Client: The target is Immunity protein 50 from Micromonospora, possibly just one domain of it: MWFMTERVDHNGLTEHSDRWLLPVGDGVVTQLRIDFAFTLVIEAWLEIRVETEFSYGVPGAECRIDPCVSAGLGPLLDRHQAEVTAVEVGKDGRLRVTFADDAVLLVEPHDQYEAFTVAGTPPSTSRRFLFVAVPGGGLAVW

The starting minibinder is: MSLRELRERESAASADINGLSERFAAAGSDPEALDAKERAYDELARRYMTNEIPVSDRIRERARFLYENIVERNQ

A model of the two together, with the target as the first chain:
């Protein structure tokens, strides 16, 4: 049997061997921001910014959304005031955001762009953190 | 300017900021490495935390965060 490792770091983030779990605790999306990217703000302390095309929807009915194409953003408006049940930041540069109704926002690495950033200052620690998806794969942790 | 062109510009700035920060983090503790750390600090501050290069508030905040984070990690 191999040992599984899990620890909570100084920012209150849970680290697994392949990913980070954020302490969202059924947090609510309090803001949507739109520029060339799409941003979810959760409980005023967590920002999830996606700069590239991503998958969104309930399993089996996902669609592709490009933040730079305004016509496709309409379905995301339902996420204002929505509950988020999980935010998983992959060490391979993937991002998975799960909502209370089982919709999923999934971001894959992009060869040219930082596909996403995840940043925040958890109320429990008051220390700011930053995750950056590395172009071509991987995760930068600050 | 189109949204895609804005993304290209912001992506280039982000890549430059990350590259400067990584050079700092990789530097050792000998005298030449300390000089390299100081130069990387100065370039990051000069390029993105002043008005020398016109960048968005988001890019400036990113630069400030990484600059301050680099100091904490290397103390």
């Amino acid at each position: 049997m191999w040992f599984m490792t899990e620890r909570v770091d100084h920012n209150g983030l849970t680290e697994h061997s392949d990913r980070w779990l954020l302490p969202v605790g059924d947090g609510v999306v309090t803001q949507l921001r739109i520029d060339f990217a799409f941003t979810l703000v959760i409980e005023a302390w967590l920002e999830i910014r996606v700069e590239t095309e991503f998958s969104y929807g309930v399993p089996g009915a996902e669609c592709r959304i490009d933040p730079c194409v305004s016509a496709g953003l309409g379905p995301l408006l339902d996420r204002h005031q929505a509950e988020v049940t999980a935010v998983e930041v992959g060490k391979d540069g993937r991002l998975r955001v799960t909502f209370a109704d089982d919709a999923v926002l999934l971001v894959e690495p992009h060869d040219q762009y930082e596909a996403f950033t995840v940043a925040g200052t958890p109320p429990s620690t008051s220390r700011r953190f930053l995750f950056v998806a590395v172009p071509g794969g991987g995760l930068a942790v600050w | 300017m189109s949204l895609r062109e804005l993304r290209e510009r912001e992506s280039a700035a982000s890549a430059d900021i990350n590259g400067l920060s990584e050079r700092f983090a990789a530097a050792g503790s000998d005298p030449e490495a300390l000089d390299a750390k100081e130069r990387a600090y100065d370039e990051l501050a000069r390029r993105y935390m002043t008005n020398e290069i016109p960048v968005s508030d988001r890019i400036r905040e990113r630069a400030r965060f990484l600059y301050e984070n680099i100091v904490e990690r290397n103390q």

Consultant: All structures and binding outcomes here are computational estimates, and none has been measured.

Client: What do the binder replacements E8D and E61D do?

Consultant: They are predicted to strengthen binding. In the first helix, Asp8 keeps the hydrogen bond to target Tyr113, though it loses Glu8's packing there. In the third helix, Glu61 has no steady partner, whereas the shorter Asp61 forms a salt bridge with target Arg128. That bridge may explain the gain, but the replacements come together. This variant becomes the current lead.

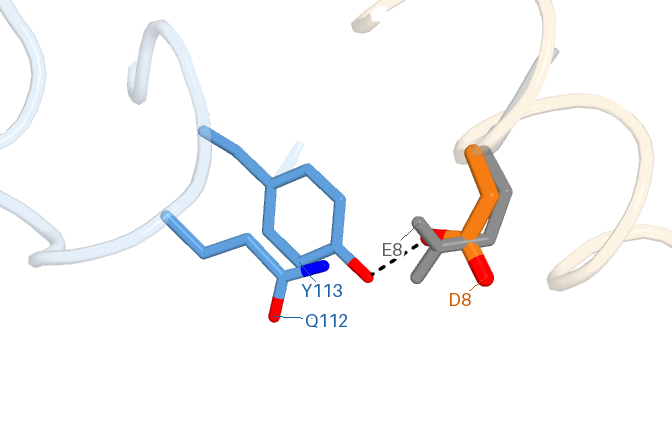
E8D beside target Gln112 and Tyr113, with the old side chain gray, the new one orange and target residues blue. Each close-up shows one of several predicted models, with close polar atoms joined by dashes; the text goes by what most predictions agree on, which may be fewer bonds.

Client: What about L3A with E22L, both in the first helix?

Consultant: The predicted effect is negative. Leu3 rests against target Phe36 and Cys68, while the smaller Ala3 reaches only Phe36. Leu22 adds a contact with target Trp142 that Glu22 lacks, and other contacts appear too, so the interface doesn't readily explain the decline. Neither replacement is kept.

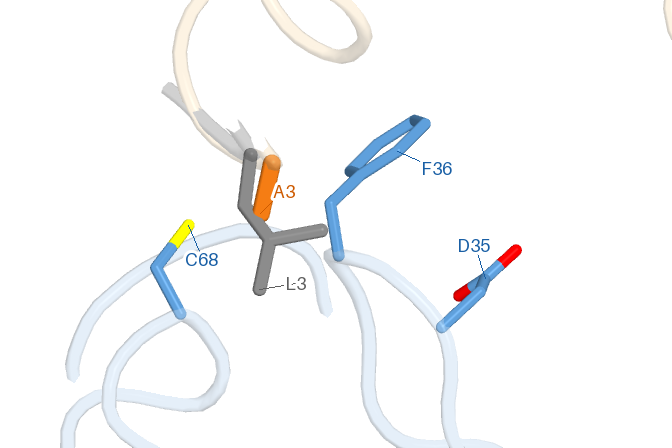
L3A with target Asp35, Phe36 and Cys68.

Client: And L3A with S14R and D16E?

Consultant: This is predicted to weaken binding, so the current lead stays. Here Ala3 holds both Phe36 and Cys68. Further along the helix, Ser14 only grazes target Glu114, while Arg14 forms salt bridges with target Glu51 and Glu114. Position 16 has no steady contact either way. These contacts leave the setback unexplained.

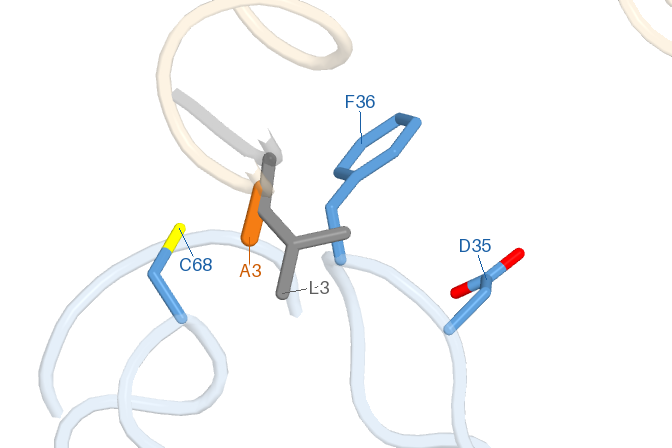
L3A near target Asp35, Phe36 and Cys68.

Client: How does S14R fare with A45V?

Consultant: The predicted effect is positive, and both are carried into the current lead. Arg14 again bridges the target's Glu51 and Glu114, its long, positively charged side chain suiting that acidic pair. Position 45, in the second helix, makes no steady target contact before or after. The bridges are a plausible cause, though the previous variant has them too, so the accompanying replacements evidently matter.

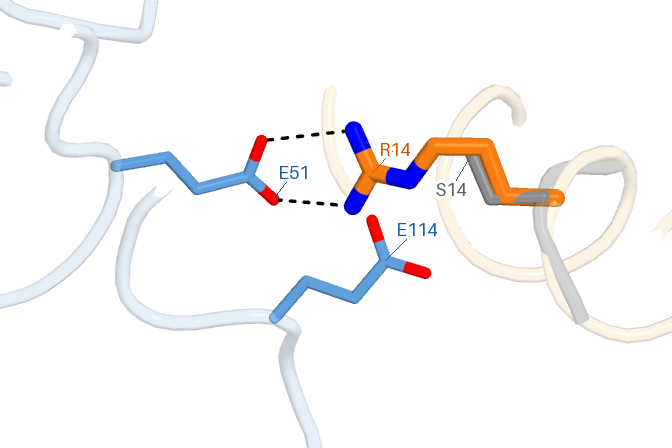
S14R with target Glu51 and Glu114.

Client: Next, R14K and R62L?

Consultant: Predicted binding weakens sharply. Lys14 preserves both of Arg14's salt bridges. In the third helix, however, Leu62 gives up Arg62's bridge to target Glu114 and only brushes target Leu130. Losing that charge looks the likelier cause, although lysine isn't cleared.

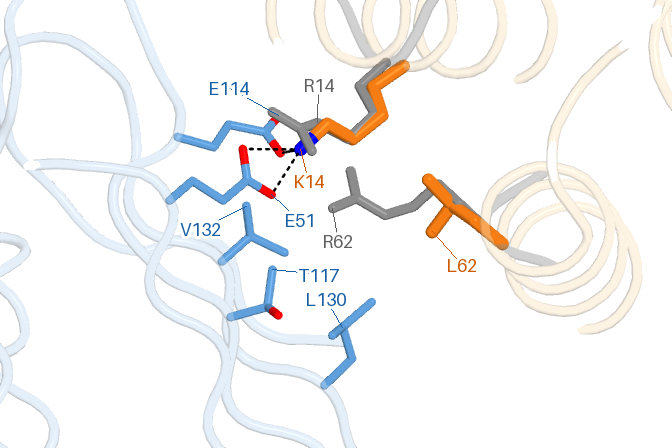
R14K and R62L among target Glu51, Glu114, Thr117, Leu130 and Val132.

Client: What happens with R58F and I70V in the third helix?

Consultant: The predicted effect is strongly negative, and the binder has no reliable placement. In the current lead, Arg58 bridges target Asp35 and lies against target Arg49 despite their like charges, while Ile70 touches target Trp142. Phenylalanine cannot form that bridge and valine has less reach, so either could contribute.

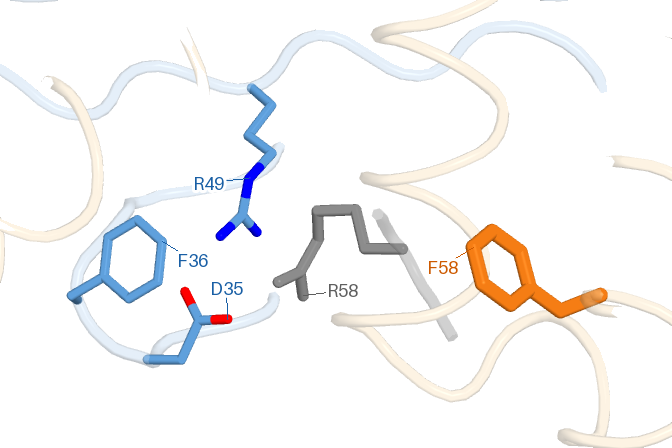
R58F laid onto the earlier design's pose, with target Asp35, Phe36 and Arg49.

Client: Suppose we combine L3A, R14S and D61E?

Consultant: That is predicted to weaken binding greatly. Ala3 keeps Leu3's partners, but Ser14 loses the bridges to target Glu51 and Glu114, and Glu61 loses the one to target Arg128. A new bridge from binder Arg58 to Glu51 apparently cannot compensate, suggesting that the lost charge pairs matter.

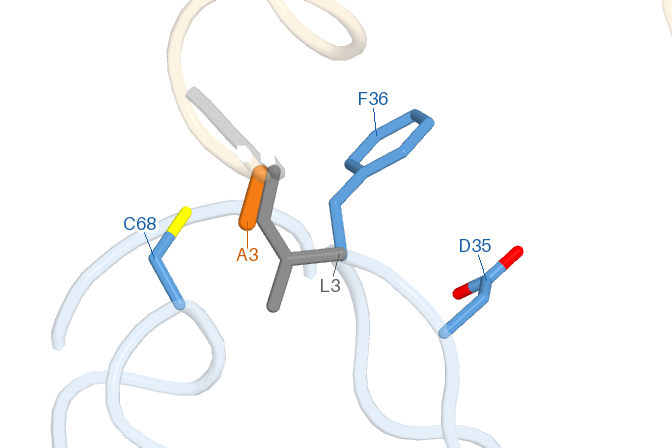
L3A alongside target Asp35, Phe36 and Cys68.

Client: How about L3I, F65L and R73H?

Consultant: The predicted effect is large and negative. Ile3 keeps its contacts and adds target Asp35. In the third helix, Phe65 lies against target Arg128, Phe129, Leu130 and Trp142, but Leu65 reaches only Arg128 and Leu130. His73 loses Arg73's faint touch on target Val141 and Trp142. Binder Asn69 and Ile70 also leave Trp142, and Asp61's bridge disappears. The flat ring of Phe65 may help seat this whole stretch.

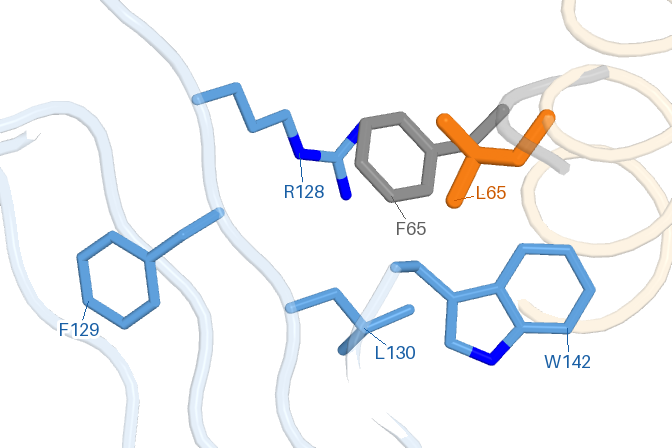
F65L with target Arg128, Phe129, Leu130 and Trp142.

Client: What do R7A and R14H give?

Consultant: Much weaker predicted binding, with no trustworthy arrangement of the complex. Arg7, in the first helix, lies against target Phe36, Glu51 and Tyr113 and hydrogen-bonds to the Glu51 backbone. Alanine is too short for that role, and histidine, usually uncharged, is probably a poor substitute for Arg14 beside the glutamates.

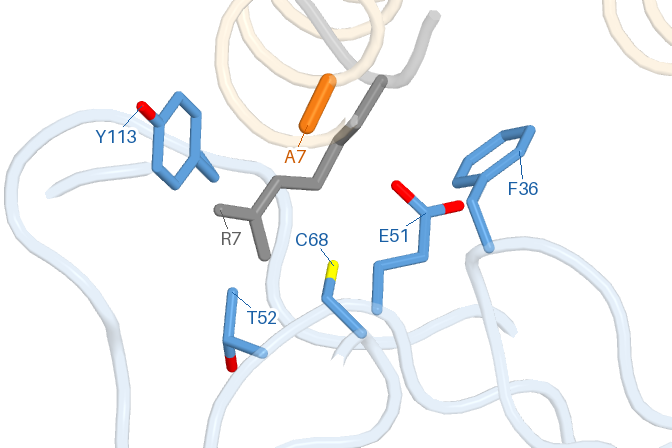
R7A with target Phe36, Glu51, Thr52, Cys68 and Tyr113.

Client: And R14Q with I70F?

Consultant: The pair is predicted to weaken binding. Neutral Gln14 still touches and hydrogen-bonds to target Glu114, but both salt bridges go. Phe70 fails to keep Ile70's contact with target Trp142, and binder Asn69 loses that ring as Arg62 gains it. Either replacement could be responsible.

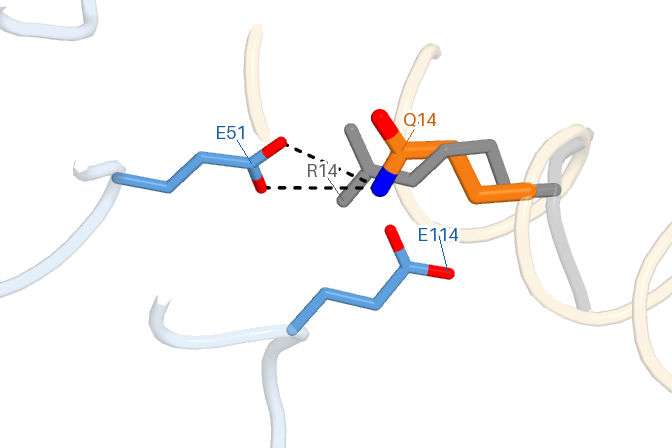
R14Q beside target Glu51 and Glu114.

Client: What about F65W and R73W?

Consultant: The predicted effect is heavily negative. Trp65 retains all of Phe65's partners, while Trp73 finds no steady one. Despite some new contacts, binder Leu6 leaves target Phe36, Asn18 loses its hydrogen bond to target Glu114, and Leu66 leaves target Trp142. The added bulk may shift how the helices sit.

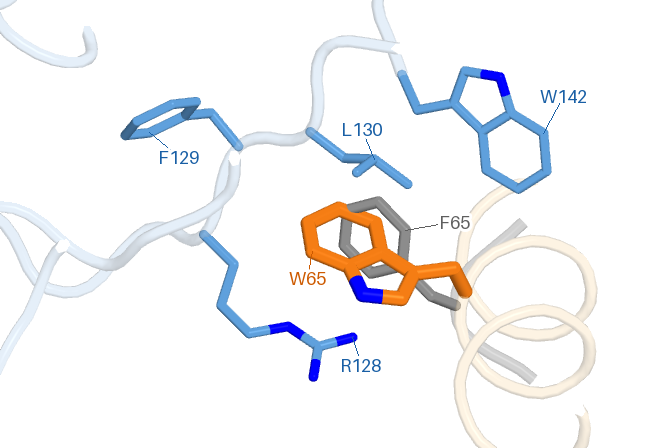
F65W against target Arg128, Phe129, Leu130 and Trp142.

Client: How do R7Y and R14N compare with the current lead?

Consultant: They are predicted to weaken binding severely, and the binder's position becomes uncertain. Tyrosine offers a ring where Arg7 has a flexible chain reaching the target's Glu51 backbone. Asparagine lacks Arg14's length and charge. Since both arginines change again, their contributions remain entangled.

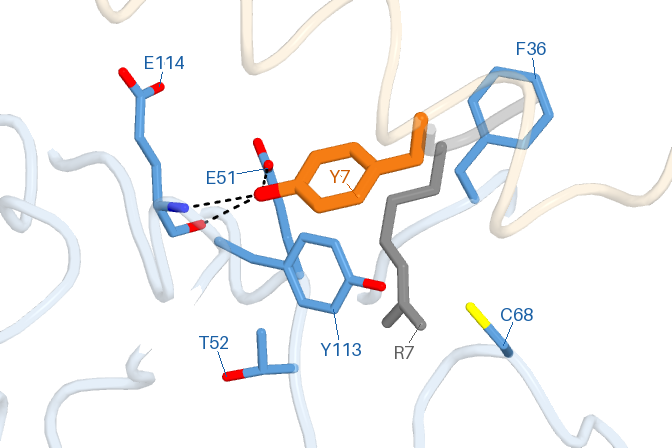
R7Y with target Phe36, Glu51, Thr52, Cys68, Tyr113 and Glu114.

Client: What of N18D and N69D?

Consultant: A large negative effect is predicted. Asn18, in the first helix, hydrogen-bonds to target Glu114, whereas Asp18 puts a negative charge beside it, probably causing repulsion. Asp69 keeps little of Asn69's contact with target Trp142, and binder Ile70 loses that ring too. Neutral amides seem better suited to these spots.

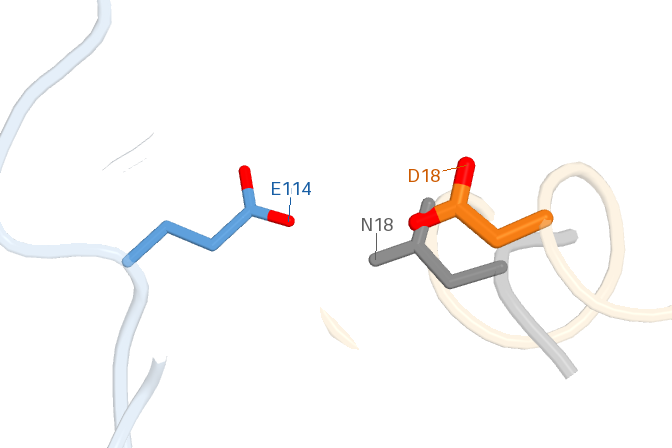
N18D next to target Glu114.

Client: And E10W with R73Y?

Consultant: Predicted binding falls steeply, with no dependable model of the complex. In the current lead, Glu10 in the first helix rests on target Phe36, and Arg73 skims target Val141 and Trp142. Large rings may not fit there, but no contacts are available to confirm it.

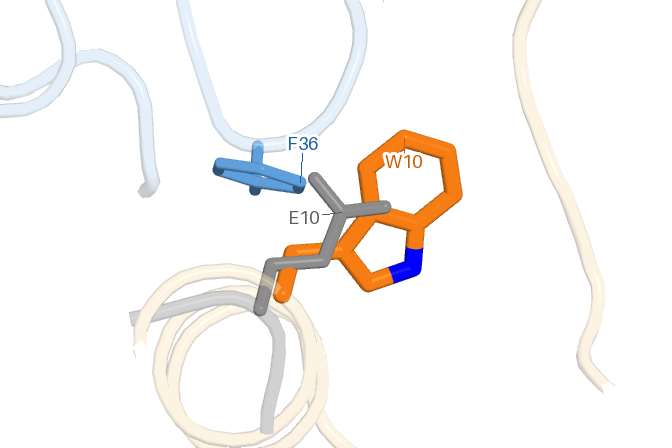
E10W beside target Phe36.

Client: What comes of L3M, E10L and N18S?

Consultant: The predicted effect is very negative, again without a reliable placement. Met3 and Leu10 offer hydrophobic side chains to target Phe36, which Leu3 and Glu10 already touch, while Ser18 may be too short for Asn18's bond to target Glu114. The cause can't be singled out.

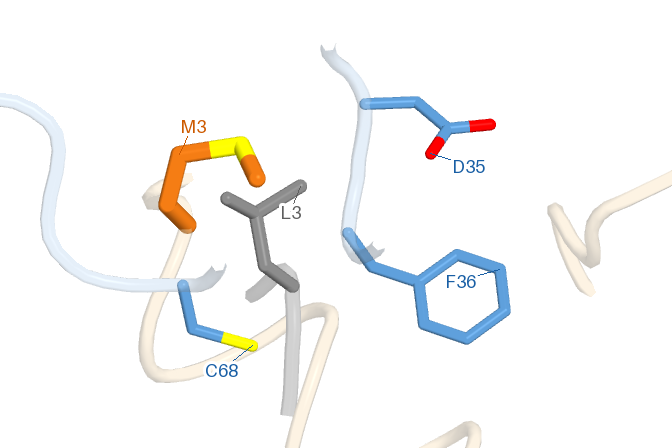
L3M with target Asp35, Phe36 and Cys68.

Client: How about L3A, I17V and T50G?

Consultant: These are predicted to strengthen binding and are all kept. Ala3 maintains the contacts with target Phe36 and Cys68, and binder Arg7 gains Cys68 while losing its packing against target Glu51. Position 17 in the first helix and position 50 in a loop have no steady target contact before or after. The contacts don't explain the gain, and since Ala3 also appears in weaker variants, it can't take the credit alone.

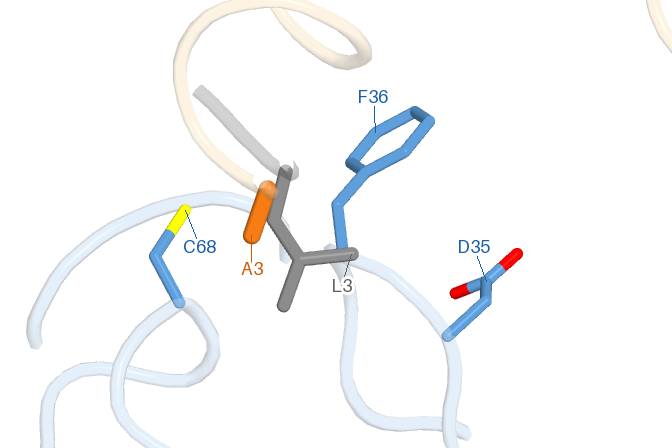
L3A facing target Asp35, Phe36 and Cys68.

Client: Which design is best overall?

Consultant: That last variant, carrying L3A, E8D, S14R, I17V, A45V, T50G and E61D. It is predicted to bind far more strongly than the start, with a confidently modelled interface: MSARELRDRESAARADVNGLSERFAAAGSDPEALDAKERAYDELVRRYMGNEIPVSDRIRDRARFLYENIVERNQ

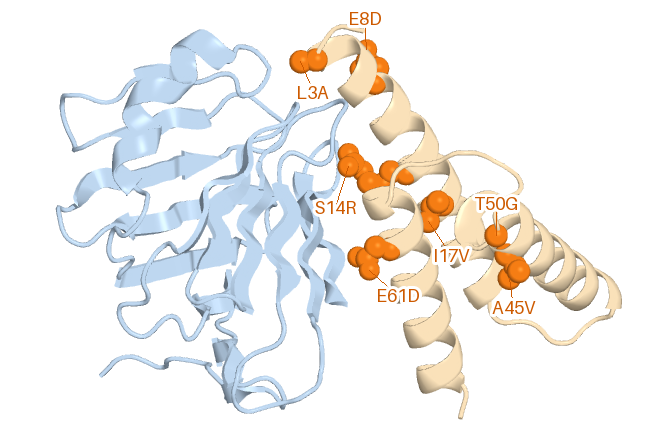
The final complex, with the target pale blue, the binder pale orange and side chains that differ from the start as orange spheres.

Client: So what does this target want from a binder?

Consultant: The predictions favor complementary charges: binder Arg14 and Arg62 at the target's Glu51 and Glu114 patch, neutral Asn18 alongside, and Asp61 facing target Arg128. Binder Arg4, Arg58 and Glu72 also pair with target Asp66, Glu47 and Arg127, respectively.

They also favor close packing on the target's rings. Binder Arg7 spans Phe36 and Tyr113, helped by Glu10 at the former and Asp8 at the latter, while a small residue can suffice at position 3. Binder Phe65 covers target Leu130 and Trp142, with Leu66, neutral Asn69 and Ile70 also against Trp142.

The predictions argue against removing the positive charge at binder positions 7, 14, 58 or 62, placing acids at 18 and 69, resizing Phe65 or Ile70, or adding large rings at 10 and 73. Every variant combines replacements, so each preference remains an inference.